# Replacements in a minibinder against an Mrr domain protein

The target is a restriction endonuclease type IV Mrr domain-containing protein, or possibly one domain of it.

Target sequence: MENISLIKNSKRIKQSMDFTSVQNRAIHPSDIDGILEFDDKYLFIIEMKFFGTNIPTGQKLVLQRIIDAWQETKRIGAIFKVEHKFTDDNIDVPLNLCFVTKIYSNKKWTKIKPQPFVKYLNRVGKKHKIYKCKF

Starting binder sequence: GEEITVPIVKRKSSFGPSFLLSFLRFRRKNGERVDLFVLLFPSSPDRLRVIVLLESDKSPPSLASVDRPADASSVDVELPGLRVRVELVS

Backbone model:
Amino acid sequence: MENISLIKNSKRIKQSMDFTSVQNRAIHPSDIDGILEFDDKYLFIIEMKFFGTNIPTGQKLVLQRIIDAWQETKRIGAIFKVEHKFTDDNIDVPLNLCFVTKIYSNKKWTKIKPQPFVKYLNRVGKKHKIYKCKF
Amino acid sequence: GEEITVPIVKRKSSFGPSFLLSFLRFRRKNGERVDLFVLLFPSSPDRLRVIVLLESDKSPPSLASVDRPADASSVDVELPGLRVRVELVS
């Protein structure tokens, strides 16, 4: 028995069988700035950036795949690119001072006229009748 | 059914909740290529939400989600033919 894991003495058979039928690829966990999920039907991923900053390409592609898969299960999903002008890295950015500027859904990024994110989220909640989507 | 364990290292956040994504690519015994996305995030101050999304080269995507206490050390999520154990490592 070797291993940092606390998996009880089942390493030999169960885990070996899992690995012999799979192609393992180690990945690093990614941080996501925000996630809003409602009723197993709505998933909104929030990526927050200082104004003018882009989402890194690799991260953007992963988030797109997540939303695409979610939407293929007949659910509503989007990535909201949210921008702000705070330079102090030591405080949380107030949600009511953020602006949504780009939206990914249906395999397409759409640039929109910047608008207050809280007001936008409240309209989404009202449109879809998501009572918990109120801010 | 097949079983797979996904370790996720929990991180303490100084300024808000941590929203974690883990990704695993593997091949099922039937040769099916699978990409597994595990989203983990707080649903309330004392609860965690885990969403598992499965992409396949042979079937439509599937998903499952569970809600568990924030101090849980592991979370089991069931998908068709696959049990996913998410182990929360500190």

Every structure and effect described here comes from computational prediction rather than measurement.

## The binder's sheet and the target's helix

Q: If the binder carried F37W, would it lose its grip on the target?

A: Yes, its predicted grip loosens greatly. Binder F37, on strand 3, rests against R65 and I66 of a target helix. With tryptophan, no reliable pose emerges, which suggests that the larger ring does not fit. The starting design remains the incumbent, the best so far.

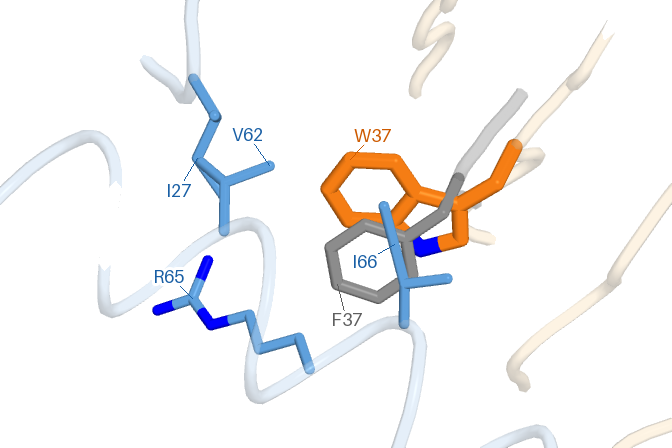
F37W near target I27, V62, R65 and I66, with the old side chain gray, the new one orange and target residues blue. Only one of the repeated predictions is pictured each time, with dashes for its possible hydrogen bonds; the discussion ignores those that don't recur across predictions.

Q: Is the E3D/P61A design a better binder than the incumbent?

A: No, they are predicted to be on par. Position 3, on strand 1, has no lasting target contact either way. Alanine in the loop at 61 keeps proline's packing against target A69 and E72 and adds a backbone hydrogen bond to E72, so the ring seems dispensable. Neither replacement is kept.

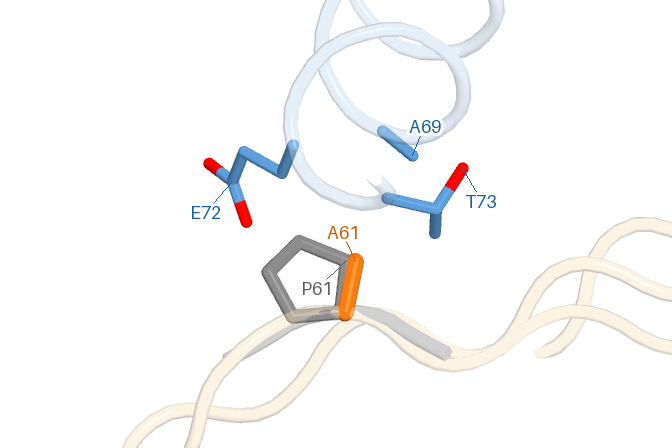
P61A beside target A69, E72 and T73, with the old binder overlaid on the new pose.

Q: Does F23H make the design bind better?

A: Yes, predicted binding goes up. On strand 2, F23 packed against target I27, whereas histidine only brushes A26, I27, H28 and R65. The pose shifts, and binder L53 gains packing against target I66 and A69. The smaller, more polar ring may let the sheet settle against the helix. F23H is carried forward.

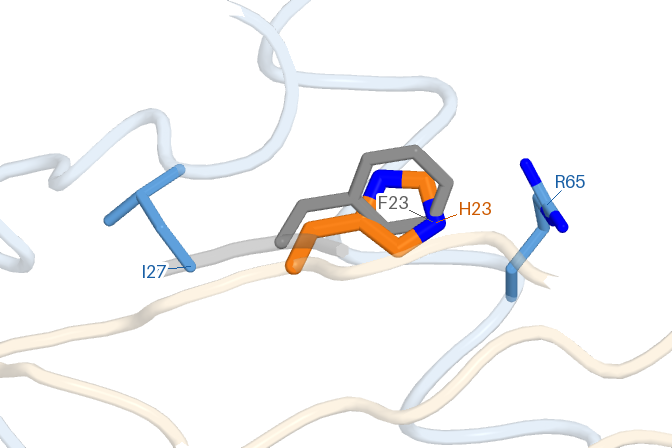
F23H with target I27 and R65.

Q: Does R25S/S65L weaken or strengthen binding?

A: It strengthens predicted binding. Binder R25, on strand 2, lay near the like-charged target R65; serine removes that charge and grazes target N24, R25 and A26. On strand 5, leucine trades serine's hydrogen bond to target D40 for packing against D40 and W70. Binder L24 also gains contact with target R25. Less repulsion and more nonpolar contact could each help, and both replacements join the incumbent.

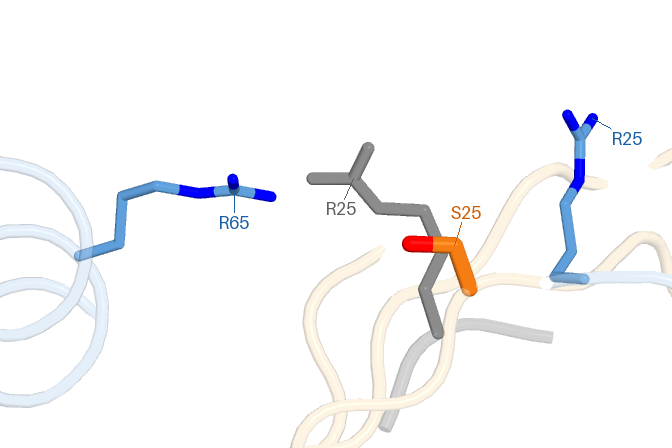
Binder R25S with target R25 and R65.

## Loops and the edges of the interface

Q: Does G16S/P61L make the design stick better?

A: No, predicted binding is much worse. Serine in the loop at 16 loses glycine's faint contact with target K8. Leucine at 61 keeps target A69 but loses E72. In the shifted pose, binder L24, F37 and L53 lose target R25, V62 and W70 respectively, though binder V9 gains target I13. Since alanine was tolerated at 61, leucine may be too bulky, but losing glycine's flexibility could also matter. The pair is dropped.

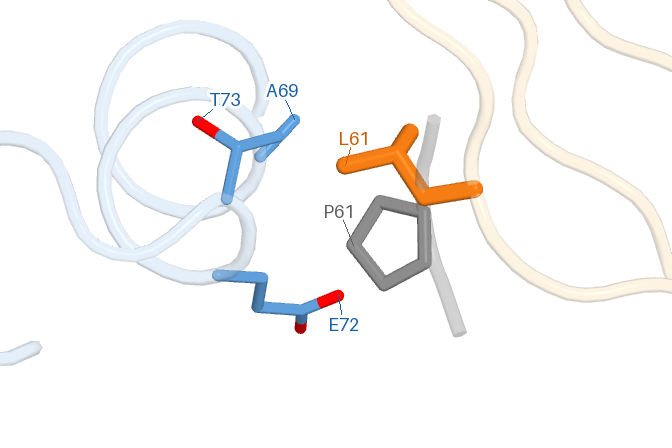
P61L beside target A69, E72 and T73.

Q: Does F41Y impair binding?

A: Yes, binding is predicted to suffer. Binder F41, on strand 3, packs against target I35 and E37. Tyrosine keeps both and hydrogen-bonds to E37, while the pose shifts and binder L24 loses target R25. These contacts do not clearly explain the decline, but an added hydrogen bond evidently need not bring a gain. F41 stays.

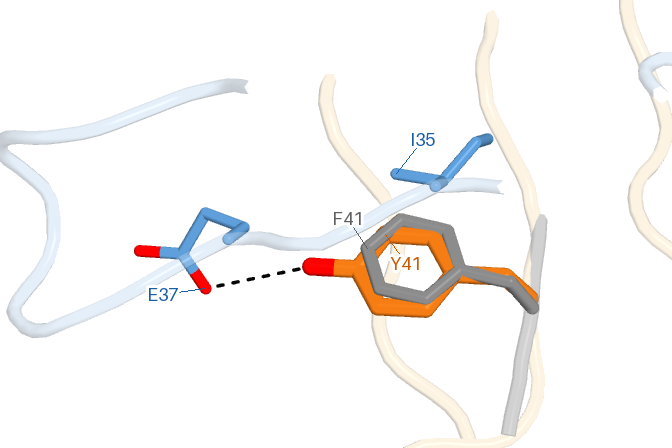
F41Y with target I35 and E37.

Q: Would an S43R design lose its grip?

A: No, its modelled grip stays about the same. Serine at this strand 3 position has no lasting target contact, and arginine only skims target E37. The opposite charges form no salt bridge, and the replacement is not kept.

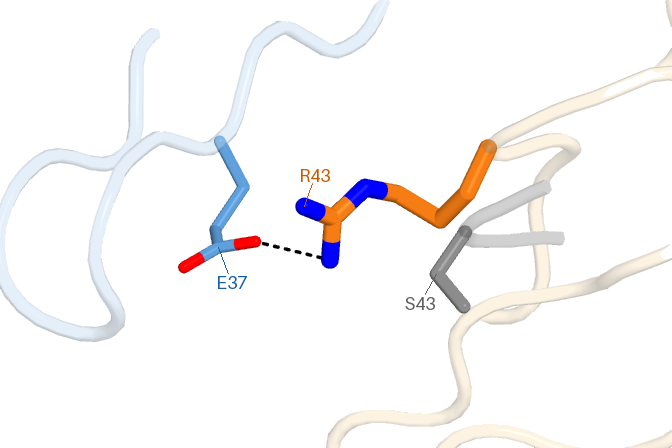
S43R near target E37.

Q: Is the S14R design a better binder than the incumbent?

A: No, the prediction puts them level. Neither side chain at this loop position holds a target contact. Binder L24 loses target R25 as the pose shifts, so that contact appears to count for little. S14 stays.

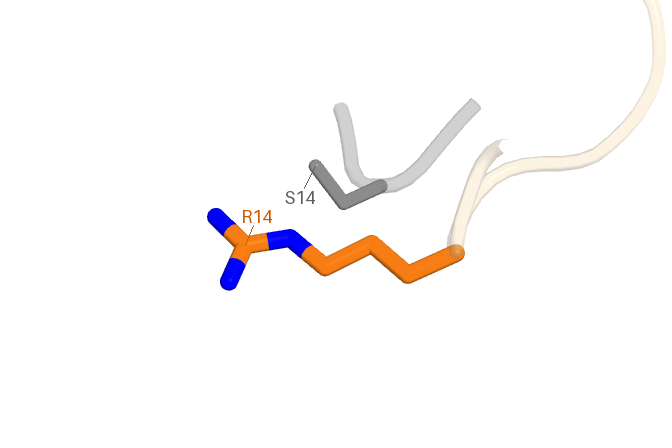
S14R with the old binder overlaid on the new pose and no target residue close enough to draw.

Q: Does F19P/L63V make the design bind better?

A: Yes, computed binding improves. Proline in the loop at 19 keeps phenylalanine's packing along target I32, D33, G34 and I35, though a backbone hydrogen bond to I32 is absent from this model. Valine at 63, on strand 5, still meets target W70, T73 and R75. Binder L65 gains target E37, while binder L53 loses target I66. A stiffer loop or a snugger fit at 63 might be responsible; the two are not tested apart. Both are carried forward.

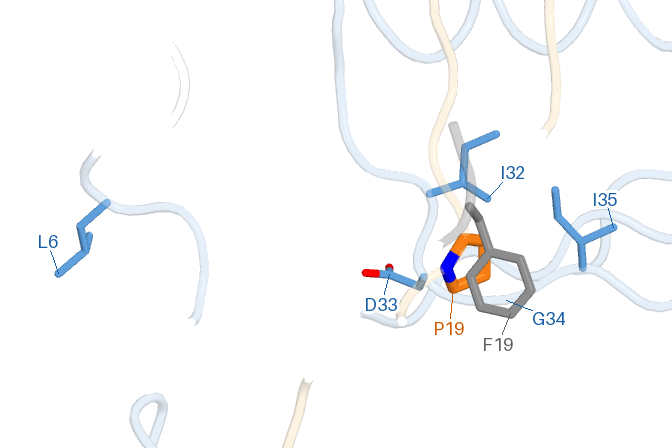
F19P with target L6, I32, D33, G34 and I35.

Q: Does V9S weaken or strengthen binding?

A: Neither; predicted binding is steady. Valine on strand 1 has no consistent contact in the incumbent, and serine comes only fleetingly near target M17 and D18. The position looks peripheral, and V9 stays.

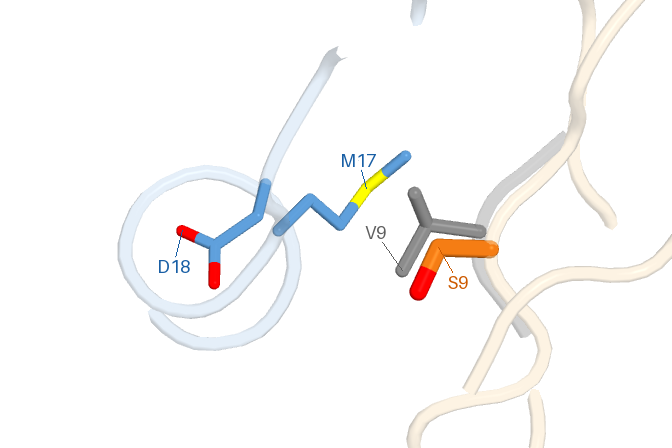
V9S near target M17 and D18, with the old binder overlaid on the new pose.

## The central strands and the long loop

Q: Does R11K/L39R make the design stick better?

A: No, predicted binding falls sharply, and no dependable pose remains. Binder R11, in the long loop after strand 1, has no stable contact in the incumbent, and lysine preserves its charge. Binder L39, on strand 3, packs against target I35 and I66. Burying arginine among those nonpolar side chains is the likelier cause, although it is not tested alone. Both replacements are discarded.

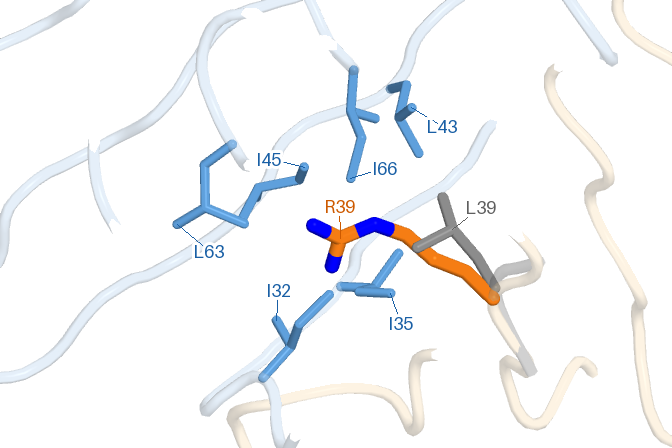
L39R overlaid on the earlier design's pose, among target I32, I35, L43, I45, L63 and I66.

Q: Does R11I/F15L impair binding?

A: No, predicted binding is left intact. Isoleucine at 11 grazes target D31, and leucine at loop position 15 packs against target D92, which phenylalanine only brushed. Tolerance of isoleucine at 11 further points to L39R as the trouble in the previous design. The incumbent stands.

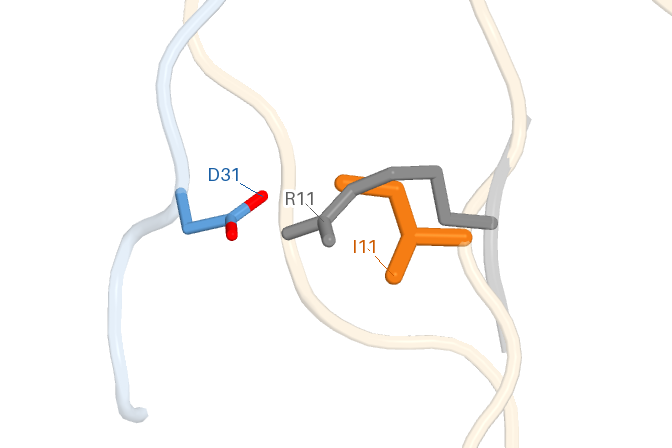
R11I near target D31, with the old binder overlaid on the new pose.

Q: Would an S25D design lose its grip?

A: No, its expected grip is essentially unchanged. Binder S25 makes a backbone hydrogen bond with target A26 in the incumbent. Aspartate instead packs against target R25 and forms a salt bridge with it. One polar interaction may simply offset the other, so S25 stays.

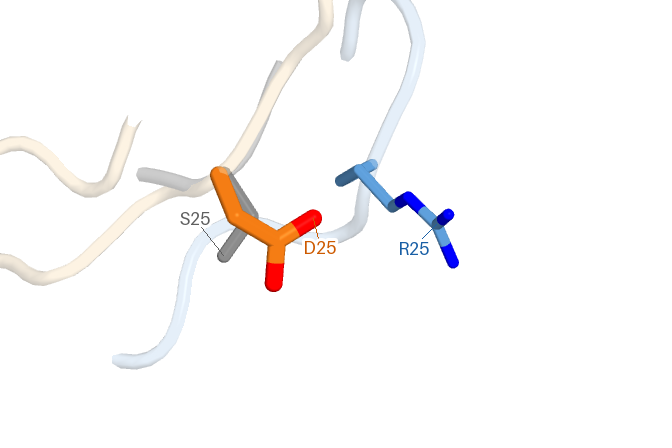
Binder S25D with target R25, the old binder overlaid on the new pose.

Q: Is the F37Y/L53F design a better binder than the incumbent?

A: No, it is predicted to be a poorer one. Tyrosine at 37 keeps target V62, R65 and I66. Phenylalanine at 53, on strand 4, keeps target W70 but exchanges A69 for I66. Binder E55 gains target A69, while binder I51 and V63 lose target E37 and R75 respectively. Extra bulk from either replacement may unseat the sheet, and neither is kept.

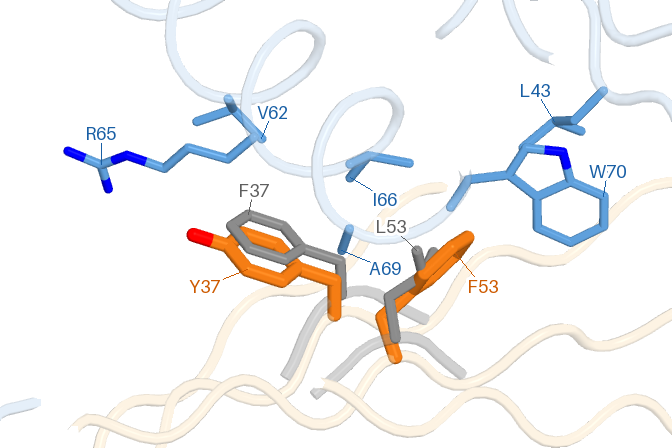
F37Y/L53F with target L43, V62, R65, I66, A69 and W70.

Q: Does S13M/F37V make the design bind better?

A: No, modelled binding is far worse. Loop position 13 makes no lasting contact with either side chain. Valine at 37 reaches only target I66, giving up V62 and R65, and binder E55 picks up target A69. Valine is probably too small for the space that phenylalanine fills, though S13M is not ruled out. Both are dropped.

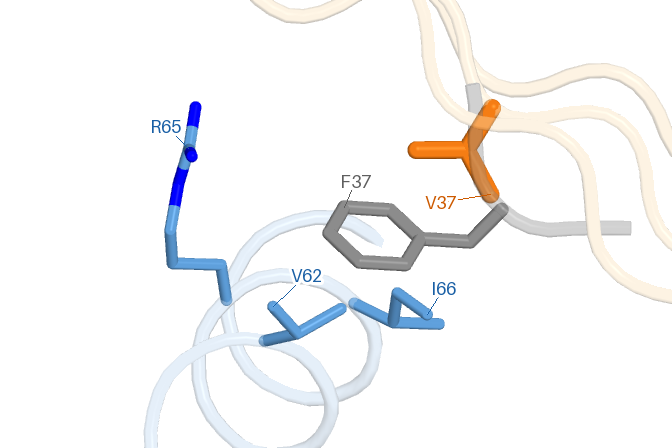
F37V with target V62, R65 and I66.

Q: Does F15H/L20Q weaken or strengthen binding?

A: It strengthens predicted binding. Histidine at 15 packs against target D92 and hydrogen-bonds to it, a natural pairing of a donor with a carboxylate. Glutamine at 20, on strand 2, merely grazes target S30, as leucine did. The new bond is a plausible cause, especially as F15L added packing without benefit, but L20Q may contribute. Both join the incumbent.

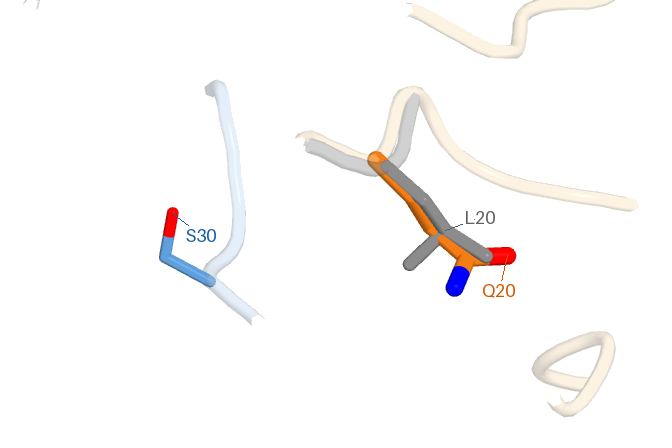
L20Q near target S30, with the old binder overlaid on the new pose.

## The sheet near target E37 and D40

Q: Does V9Q/F41Y make the design stick better?

A: No, predicted binding stays roughly where it was. Position 9 has no consistent contact before or after. Tyrosine at 41 keeps target I35 and again hydrogen-bonds to E37, now without packing against it. The earlier cost of F41Y is not seen, perhaps because of V9Q or the changed incumbent, but the hydroxyl yields no gain in either design. Neither replacement is kept.

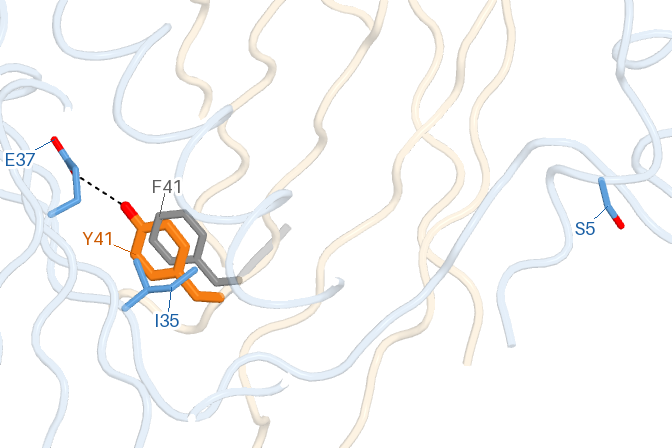
F41Y with target S5, I35 and E37.

Q: Does E55D/L65D impair binding?

A: Yes, predicted binding is severely impaired. On strand 4, aspartate at 55 preserves the salt bridge with target R65. Aspartate at 65 loses leucine's packing against target E37, D40 and W70. As the pose shifts, binder R49 loses its salt bridge with target D40, and binder P61 moves from target A69 and E72 to W70. A negative charge facing two acidic residues is the likelier culprit, though the shorter side chain at 55 may contribute. The pair is dropped.

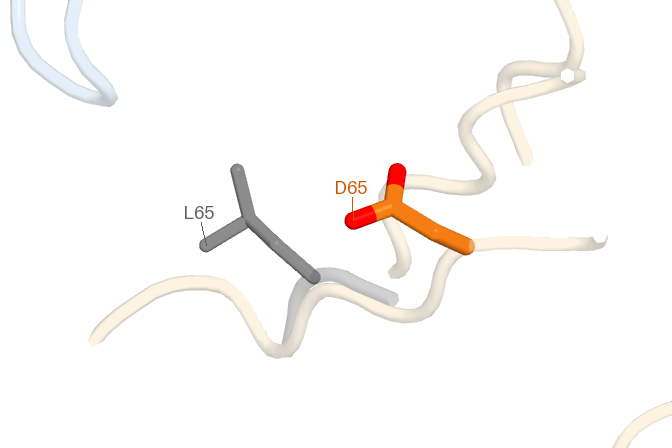
L65D with the old binder overlaid on the new pose and no target residue close enough to draw.

Q: Would a V63Y design lose its grip?

A: Yes, its predicted grip loosens. Tyrosine keeps target W70, T73 and R75, packs against D40, and hydrogen-bonds to D40 and R75. Binder L53 also regains target I66. However, binder R49 loses its salt bridge with D40, and binder I51 and L65 lose target E37 and W70 respectively. The large ring seems to win its contacts at its neighbours' expense, so V63 stays.

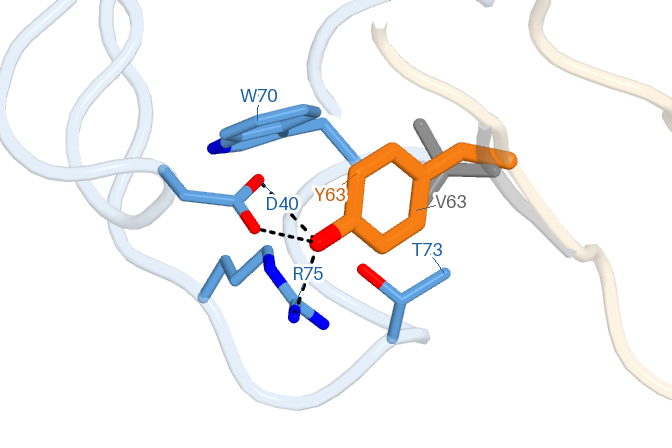
V63Y with target D40, W70, T73 and R75, the old binder overlaid on the new pose.

## The whole interface

The best design overall is the one reached with F15H/L20Q, carrying F15H/F19P/L20Q/F23H/R25S/L63V/S65L in all. It is predicted to bind far better than the start, and its interface is modelled with confidence.

Final binder sequence: GEEITVPIVKRKSSHGPSPQLSHLSFRRKNGERVDLFVLLFPSSPDRLRVIVLLESDKSPPSVALVDRPADASSVDVELPGLRVRVELVS

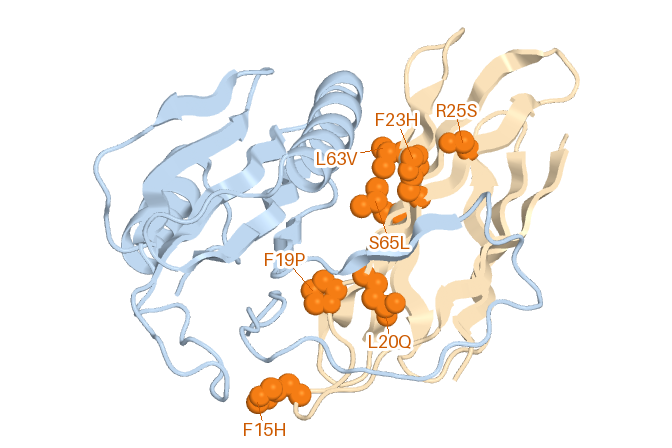
The final complex, with the target pale blue, the binder pale orange and side chains that differ from the start shown as orange spheres.

The predictions favor a closely fitted nonpolar sheet over the target's helix and neighbouring strand. Binder F37 covers target V62, R65 and I66, and every design that replaces it fares worse. Binder L21, L39 and F41 together cover target I32, I35 and I66. Medium-sized aliphatic side chains at binder 51, 53, 63 and 65 surround target W70, with a compact residue at 61 beside target A69 and E72.

Along one edge, the final model has binder P19, L21 and H23 making backbone hydrogen bonds with target I32, S30 and H28 respectively. Histidine is favored over phenylalanine at 23, and serine or aspartate suits 25. Complementary polar groups line the rim: binder D35 and E55 pair with target R65, binder R49 with target E37 and D40, and binder H15 with target D92. Binder R11 also pairs with target D31, although that contact comes and goes.

The predictions argue against tryptophan at 37 and tyrosine at 63. Less certainly, because the replacements come in pairs, they also argue against valine at 37, arginine at 39, aspartate at 65 and extra bulk at 53 or 61. They favor preserving the fit of the sheet over adding a hydrogen bond that disturbs it.